Mutations in a minibinder against a Pseudodesulfovibrio glycosyl transferase

The target is a family 2 glycosyl transferase from Pseudodesulfovibrio, possibly one domain of it.

Target sequence: MGENTTTKPQFSVIIPVYDEAANINSTINHVAEVAQSHTVEIIVCDGGPGHETIAAIETPGVITIPSKPGRGIQLNTGAAHASGEILLFLHADTRLPSTAFQDIAHALSGASVAGAFSLAIDSSSIELKIIAWFANLRSRLERLPYGDQAHFVRTAVFRSLGGYAPIPIMEDVAFFKQINRQRLPISILAGKVTTSSRRWDKEGMVHRTLTNWWLRLRYAMGARPEDLVRHYRPHDSEAGQ

Starting binder sequence: MTREEKLEIILEEMQEFMKENDMSPKEFLEELAEFFENYGEAYEFFSDALSIGDKELFMEFFKELLKE

In silico complex, binder last:
């Protein structure tokens, strides 16, 4: 990455991937464009068989790490290699707002130690707009932003909390439950990350998403992840995770 | 979180959605009602999430918004 000219970047952007060879360079270029004057390192953790996604990366300077599959495992593996003061966990199909890094820096210059963006779905469909609205309302009422909202956190705080829990699903919920139990302040930003509408195009995907959110609510209320995983349906087939 | 804090968050999110989409309160509630008719799972989650023990708060929001 040509913008990392210091020994310690301000941000480490951690992107877990599984079979994303076709898309990863676009995502990397997007992050680089949004970074502007901020010093950002990009870490891509590939849990796919054969690690073909990291083999496809064209941008020099990107830190590429083969990993066992599993989103929490991949995120923790990436964080272990991070040298930035702030971690940003970004899904491969998600785009940042143009002000993202300044918004994170501003939020963390105050009391907050962690946070997330609000969610938008790249669609004019009123149904998908209501879904995104509902997700944002939920995250504010529960103070539990989900991983598709792009978690950010001070690196020192992430390490002191032990990172994402080693559980098969709901690692994102568990992390913010821990923050909430310790009464650490968070910011859920009004600025929105935008996820692709493609995985919502199939009939039944809205029903599947709502079921998964309901299962995550049950986890937040005390259900065991092992009891939930057989019902959990990821949004895209490459998640495998 | 107090009932009043929840109400403030819900109203803020409703107002922001209506502003972003150039909708009146009536239009928004009609779209939301249609969404719940099509997606019962959304109603169940919405009811559970917002009524973390308070269904009356949920109904009050609809009544107040419809008055406007």
């Amino acid at each position: 990455m040509g913008e990392n000219t210091t020994t310690k970047p301000q941000f480490s952007v951690i992107i877990p991937v599984y079979d994303e060879a076709a898309n990863i360079n676009s995502t990397i270029n997007h992050v680089a464009e949004v970074a502007q004057s901020h010093t950002v390192e990009i870490i891509v953790c590939d849990g796919g068989p054969g690690h073909e996604t990291i083999a496809a990366i064209e941008t020099p300077g990107v830190i590429t790490i083969p990993s066992k599959p599993g989103r929490g495992i991949q995120l923790n593996t990436g964080a272990a290699h991070a040298s930035g003061e702030i971690l940003l966990f970004l899904h491969a199909d998600t785009r940042l707002p143009s002000t993202a890094f300044q918004d994170i820096a501003h939020a963390l210059s105050g009391a907050s130690v962690a946070g997330a963006f609000s969610l938008a779905i790249d669609s004019s469909s009123i149904e998908l707009k209501i879904i995104a609205w509902f997700a944002n309302l939920r995250s504010r009422l529960e103070r539990l932003p989900y991983g598709d909202q792009a978690h950010f956190v001070r690196t020192a705080v992430f390490r002191s909390l032990g990172g994402y829990a080693p559980i098969p699903i709901m690692e994102d919920v568990a992390f913010f439950k821990q923050i909430n139990r310790q009464r650490l302040p968070i910011s859920i930003l009004a600025g929105k990350v935008t996820t692709s509408s493609r995985r919502w195009d199939k009939e039944g995907m809205v029903h599947r998403t709502l079921t998964n959110w309901w299962l995550r609510l049950r986890y937040a209320m005390g259900a065991r992840p092992e009891d939930l995983v057989r019902h959990y349906r990821p949004h895209d087939s490459e998640a495998g995770q | 979180m107090t009932r009043e804090e929840k109400l403030e968050i819900i109203l803020e999110e409703m107002q922001e959605f209506m502003k972003e989409n150039d909708m009146s309160p009536k239009e928004f509630l009609e779209e939301l009602a249609e969404f719940f008719e099509n997606y019962g799972e959304a109603y169940e989650f919405f009811s559970d999430a917002l009524s973390i023990g308070d269904k009356e708060l949920f109904m009050e929001f609809f009544k107040e918004l419809l008055k406007e």

All structures and binding outcomes here come from computation, not from experimental measurement.

The predicted affinity conferred by Phe45 to Tyr and Asp54 to Ser exceeds that of the starting binder. In the binder's third helix, Tyr45 keeps the old ring's contacts with target Phe134, Arg138, Trp213, Trp214 and Leu217, and adds a hydrogen bond to target Glu142. Its hydroxyl plausibly suits this polar-edged hydrophobic patch. Position 54 makes no stable contact in either form, though its contribution is not separated. This candidate becomes the reference.

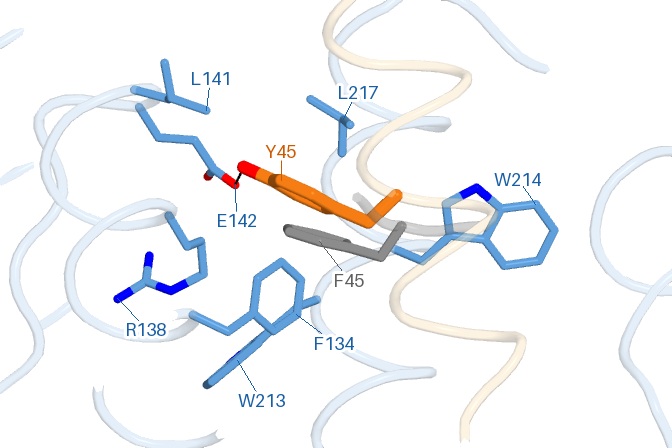
Phe45 to Tyr among target Phe134, Arg138, Glu142, Trp213 and Trp214, with the old side chain gray, the new one orange and target residues blue. In every panel, a dashed line is a polar contact in that particular model; the text follows the consensus of the predictions, so the two can differ.

Scoring Ala33 to Ser with Ala49 to Ser gives a predicted verdict of inconsequential. Position 33 stays off the target, while position 49 trades a glancing contact with target Leu217 for packing against Arg138. Binder Ser51 gains hydrogen bonds to target Glu142, but binder Tyr39 and Glu41 lose theirs, so the changes may cancel. Neither mutation is retained here.

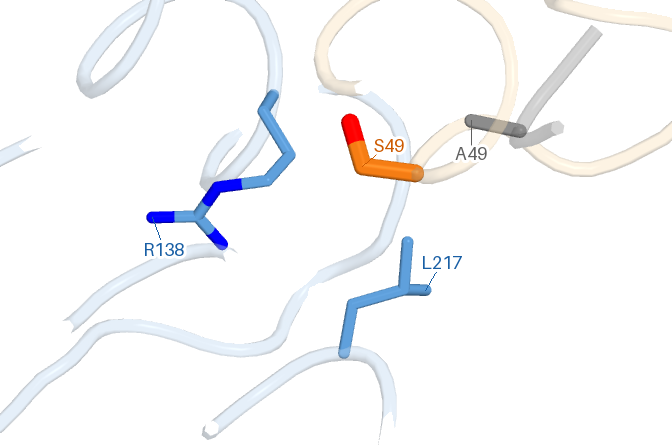
Ala49 to Ser near target Arg138 and Leu217.

One would expect the candidate with Phe17 to Ala, Ala49 to Ser and Phe58 to Leu to bind more tightly than the reference. In the first helix, Ala17 gives up target Ile126, Lys129 and Ile130, keeping only Trp133. Ser49 again meets target Arg138, Leu58 brings the fourth helix against target Leu137, and binder Glu16 gains a salt bridge to target Lys192. Smaller side chains may let the helices settle better, but no single mutation can be credited. All three carry forward into the new reference.

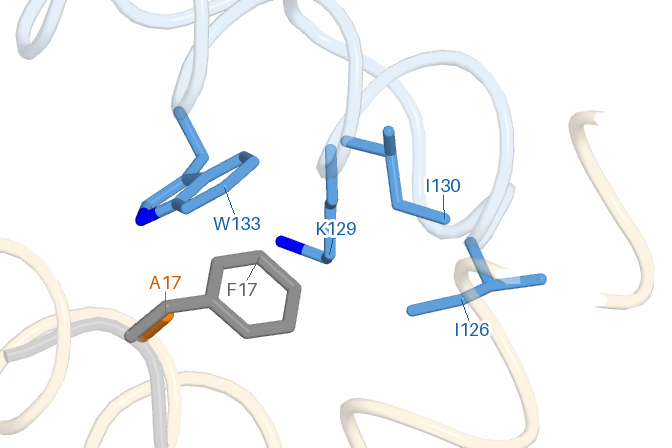
Phe17 to Ala beside target Ile126, Lys129, Ile130 and Trp133.

The modelled affinity with Ile10 to Thr, Tyr39 to Asn and Phe46 to Met falls far below that of the reference, which stays in place. Thr10 shifts from target Leu141 to Leu137, and Asn39 exchanges target Val206 for Leu210 and a hydrogen bond to Glu127. Met46 leaves target Ile130 and lies against Trp133, Phe134 and Leu137. Contacts remain plentiful, but polar or flexible replacements may fit this hydrophobic surface less well.

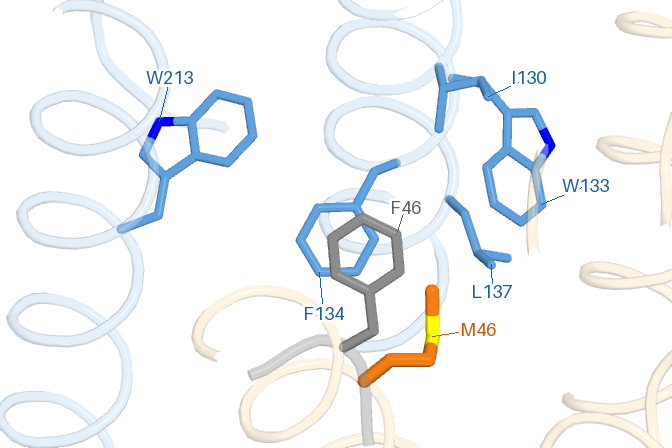
Phe46 to Met near target Ile130, Trp133, Phe134 and Leu137.

For Ile10 to Val with Phe46 to Lys, the computed verdict is strongly detrimental, and both are discarded. No reliable binding arrangement emerges, so new contacts cannot be assigned. Valine shortens the side chain that met target Leu141, while lysine replaces the ring against target Ile130 and Phe134 with a charge. The latter is chemically the likelier cause.

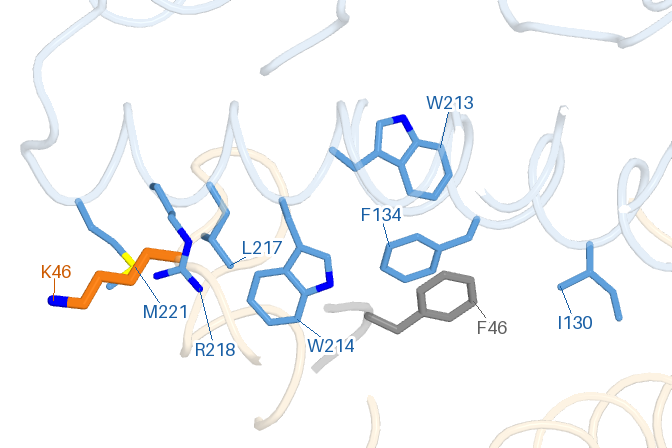
Phe46 to Lys, laid onto the earlier design's pose, near target Ile130, Phe134 and Trp214.

The candidate with Glu13 to Asp, Phe28 to Trp and Tyr45 to Phe is expected to bind more weakly and is set aside. Asp13 keeps the salt bridge to target Arg140, although binder Glu12 loses its own. Trp28 adds target Ile126 to its packing. Phe45 loses target Phe134 and the hydrogen bond that Tyr45 makes to target Tyr146 in this reference, consistent with a useful role for the hydroxyl.

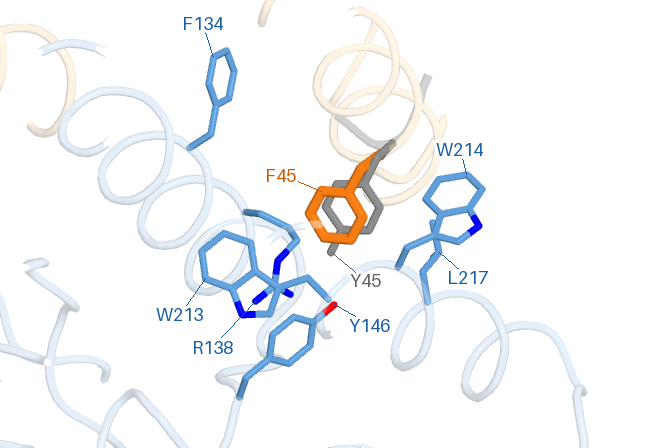
Tyr45 to Phe among target Phe134, Arg138, Tyr146, Trp213 and Trp214.

With Ala17 to Leu, Glu20 to Ser and Ser51 to Tyr, predicted affinity trails that of the reference, and none is kept. Leu17 regains target Lys129, but Ser20 forfeits the salt bridge to target Lys192. In the loop after the third helix, Tyr51 loses the hydrogen bonds to target Glu142 and only grazes Met221. The lost polar pairings probably outweigh the added packing.

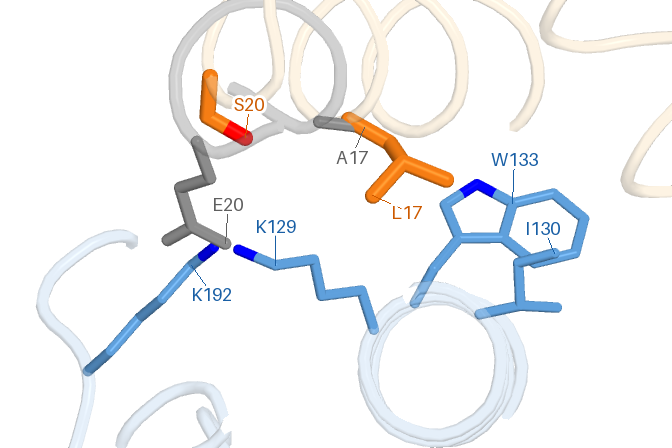
Ala17 to Leu and Glu20 to Ser near target Lys129, Trp133 and Lys192.

Scoring Glu13 to Tyr, Asn21 to Tyr and Phe46 to Val predicts a strongly detrimental effect, so the reference stands. Tyr13 lies against target Arg140 but cannot form the glutamate's salt bridge. Tyr21 gains packing and a backbone hydrogen bond at target Lys129, while the smaller Val46 keeps target Phe134 and loses Ile130. The new rings apparently cannot compensate for the missing charge and reduced hydrophobic cover.

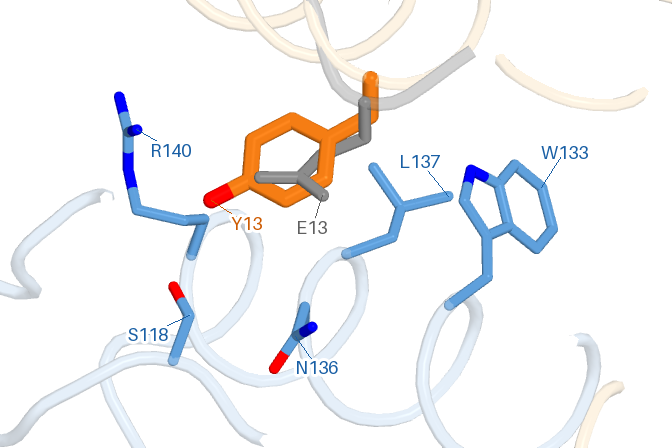
Glu13 to Tyr beside target Trp133, Asn136, Leu137 and Arg140.

One would expect Glu20 to Gln with Ala42 to Gln to weaken binding greatly, and neither is adopted. Neutral Gln20 makes a hydrogen bond to target Lys192 in place of the salt bridge, and binder Glu16 also loses its bridge there. Gln42 touches target Thr209 as well as Leu210, and the binder shifts position, perhaps because a site suited to alanine must hold a longer chain.

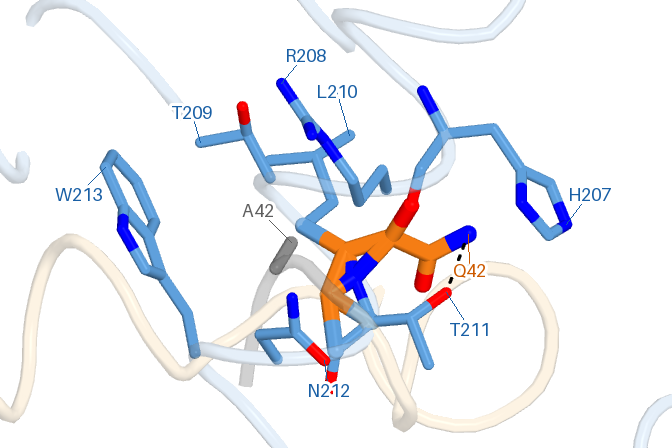
Ala42 to Gln near target Thr209 and Leu210, with the old binder laid onto the new pose.

The computed affinity conferred by Ile10 to Thr, Glu41 to Ala and Tyr45 to Phe lies far below that of the reference, which is retained. Thr10 again exchanges target Leu141 for Leu137, while position 41 only brushes target Trp214 in either form. Phe45 loses the bond to target Tyr146 and leaves Trp213, Trp214 and Leu217 for Leu141 and Glu142. Leaving that aromatic patch is a plausible cost.

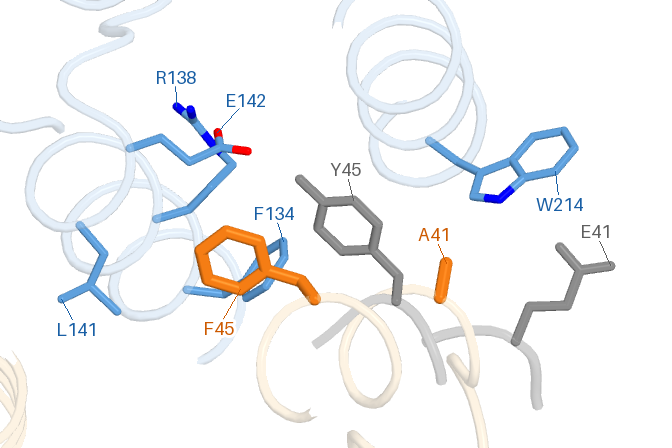
Tyr45 to Phe and Glu41 to Ala near target Phe134, Arg138, Leu141, Glu142 and Trp214, with the old binder laid onto the new pose.

For Asn21 to Trp with Glu41 to Trp, the modelled verdict is detrimental, and both are dropped. Each replaces a marginal contact with broad packing: Trp21 on target Ile126, Lys129, Ile130 and Trp133, and Trp41 on target Phe134, Leu210 and Trp214. However, the binder moves, separating its Glu16 from target Lys192 and its Phe28 from target Ile130. Added bulk seems to displace existing interactions.

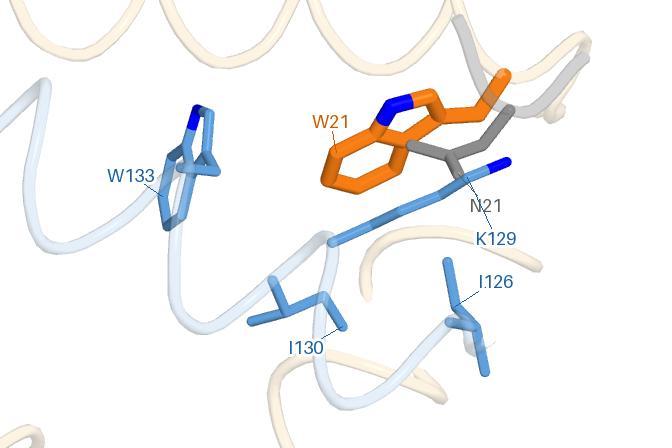
Asn21 to Trp against target Ile126, Lys129, Ile130 and Trp133.

The candidate with Glu31 to Asp, Ala42 to Gly and Phe46 to Trp is expected to bind far more weakly and is not kept. Asp31 still meets target Ile126, but Gly42 only skims the region around target Leu210, and Trp46 swaps target Ile130 for Trp213 as the binder repositions. Glycine removes a packing methyl group and tends to destabilize helices, while tryptophan may be too large for its site.

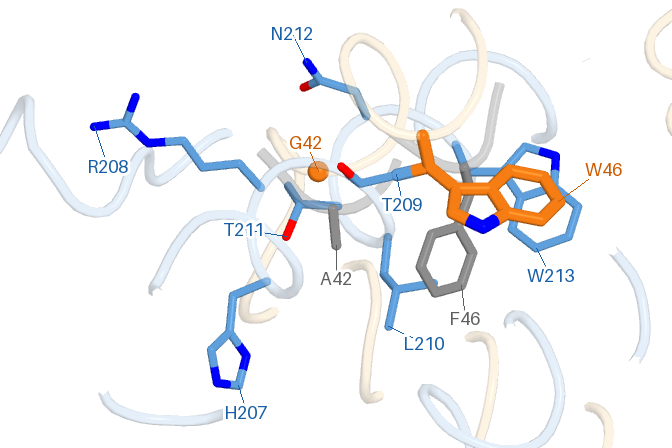
Phe46 to Trp and Ala42 to Gly near target Leu210 and Trp213, with the old binder laid onto the new pose.

Predicted affinity with Asp48 to Leu and Ser49 to Arg falls well short of the reference's, and the pair is discarded. Leu48 firms up slight contacts with target Trp214 and Leu217. Arg49 reaches target Phe134 but puts a positive charge close to target Arg138, where serine packed without one. Binder Ser51 also loses a hydrogen bond to target Glu142. Repulsion and crowding are likely explanations.

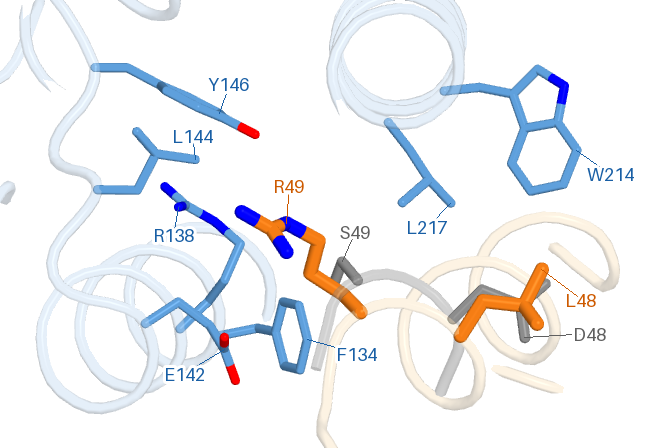
Ser49 to Arg and Asp48 to Leu near target Phe134, Arg138, Trp214 and Leu217.

Scoring Glu20 to Gln with Ser51 to Ile yields a prediction of strongly detrimental, leaving the reference unchanged. Gln20 scarcely reaches target Lys192, and binder Glu16 loses its salt bridge there too. Ile51 rests against target Met221 instead of hydrogen bonding to Glu142. Both sites appear to prefer their original polar groups, though their effects are not separated.

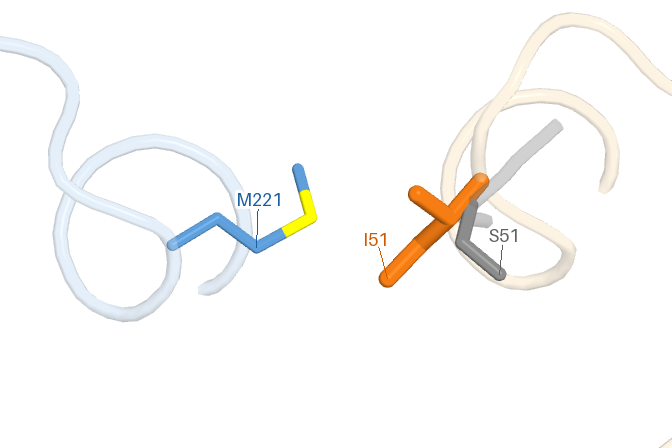
Ser51 to Ile near target Met221, with the old binder laid onto the new pose.

One would expect the candidate with Glu44 to Asp and Asp48 to Gln to bind about as tightly as the reference, which it does not replace. Asp44 keeps the contact with target Trp214, and Gln48 packs on that residue where aspartate only grazed it. This edge of the third helix seems to tolerate modest polar exchanges.

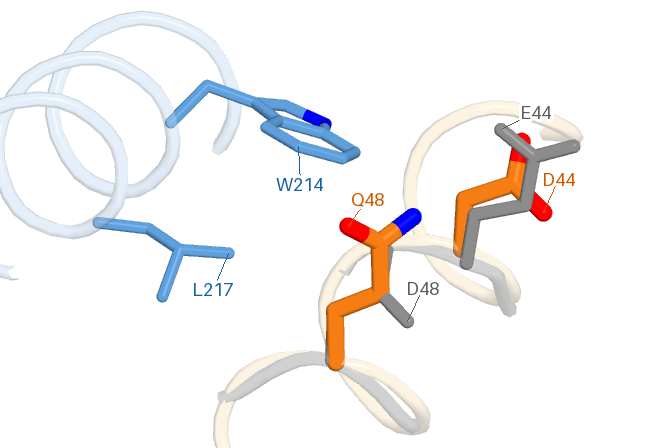
Asp48 to Gln and Glu44 to Asp near target Trp214 and Leu217.

The modelled affinity conferred by Ile9 to Val, Glu44 to Gln and Phe46 to His is far below that of the reference, and none carries forward. Val9 preserves contact with target Arg140 and Leu141, but Gln44 and His46 lose stable contact altogether. The binder shifts, and its Tyr45 leaves target Phe134. Histidine may be too polar to replace phenylalanine against target Ile130 and Phe134.

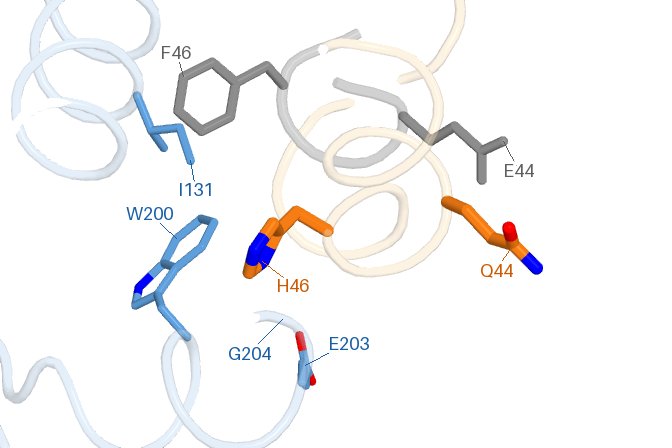
Phe46 to His and Glu44 to Gln with target Ile131, Trp200, Glu203 and Gly204, the old binder laid onto the new pose.

The best design is the third candidate, which carries Phe17 to Ala, Phe45 to Tyr, Ala49 to Ser, Asp54 to Ser and Phe58 to Leu. It is predicted to bind far better than the starting binder, with a confidently modelled interface.

Final binder sequence: MTREEKLEIILEEMQEAMKENDMSPKEFLEELAEFFENYGEAYEYFSDSLSIGSKELLMEFFKELLKE

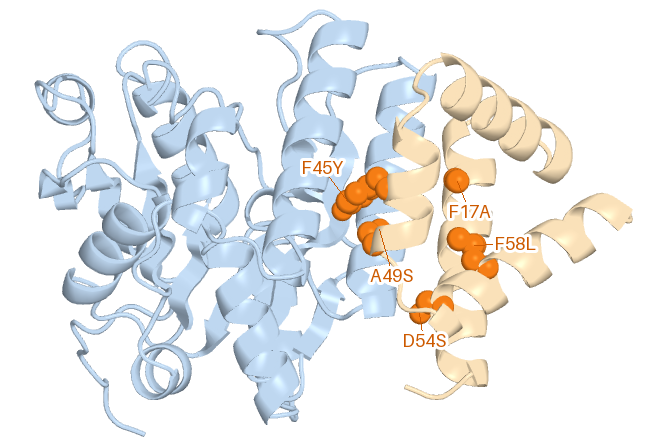
The final complex, with the target pale blue, the binder pale orange and side chains that differ from the start as orange spheres.

The predictions favor a closely fitted hydrophobic center bordered by polar pairings, although mutations always came in groups and individual roles remain inferences. Binder Phe28, Leu32, Phe35 and Phe46 cover the target helix bearing Ile130, Trp133 and Phe134, while binder Ile9, Ile10 and Leu58 cover target Leu137 and Leu141. Phenylalanine appears especially important at 46, since every candidate replacing it is predicted to be far weaker. Position 45 favors tyrosine, with its ring against target Trp213 and Trp214 and its hydroxyl available for hydrogen bonding.

At the border, the predictions favor acidic binder residues at 12 and 13 for target Arg140 and at 16 and 20 for target Lys192, with serines at 51 and 54 for target Glu142. Small side chains suit the binder's Ala17, Ala42 and Ser49. The changes to avoid are a positive charge beside target Arg138, polar groups in the hydrophobic center, loss of the border's salt bridges and hydrogen bonds, and bulk that adds contacts while displacing the binder.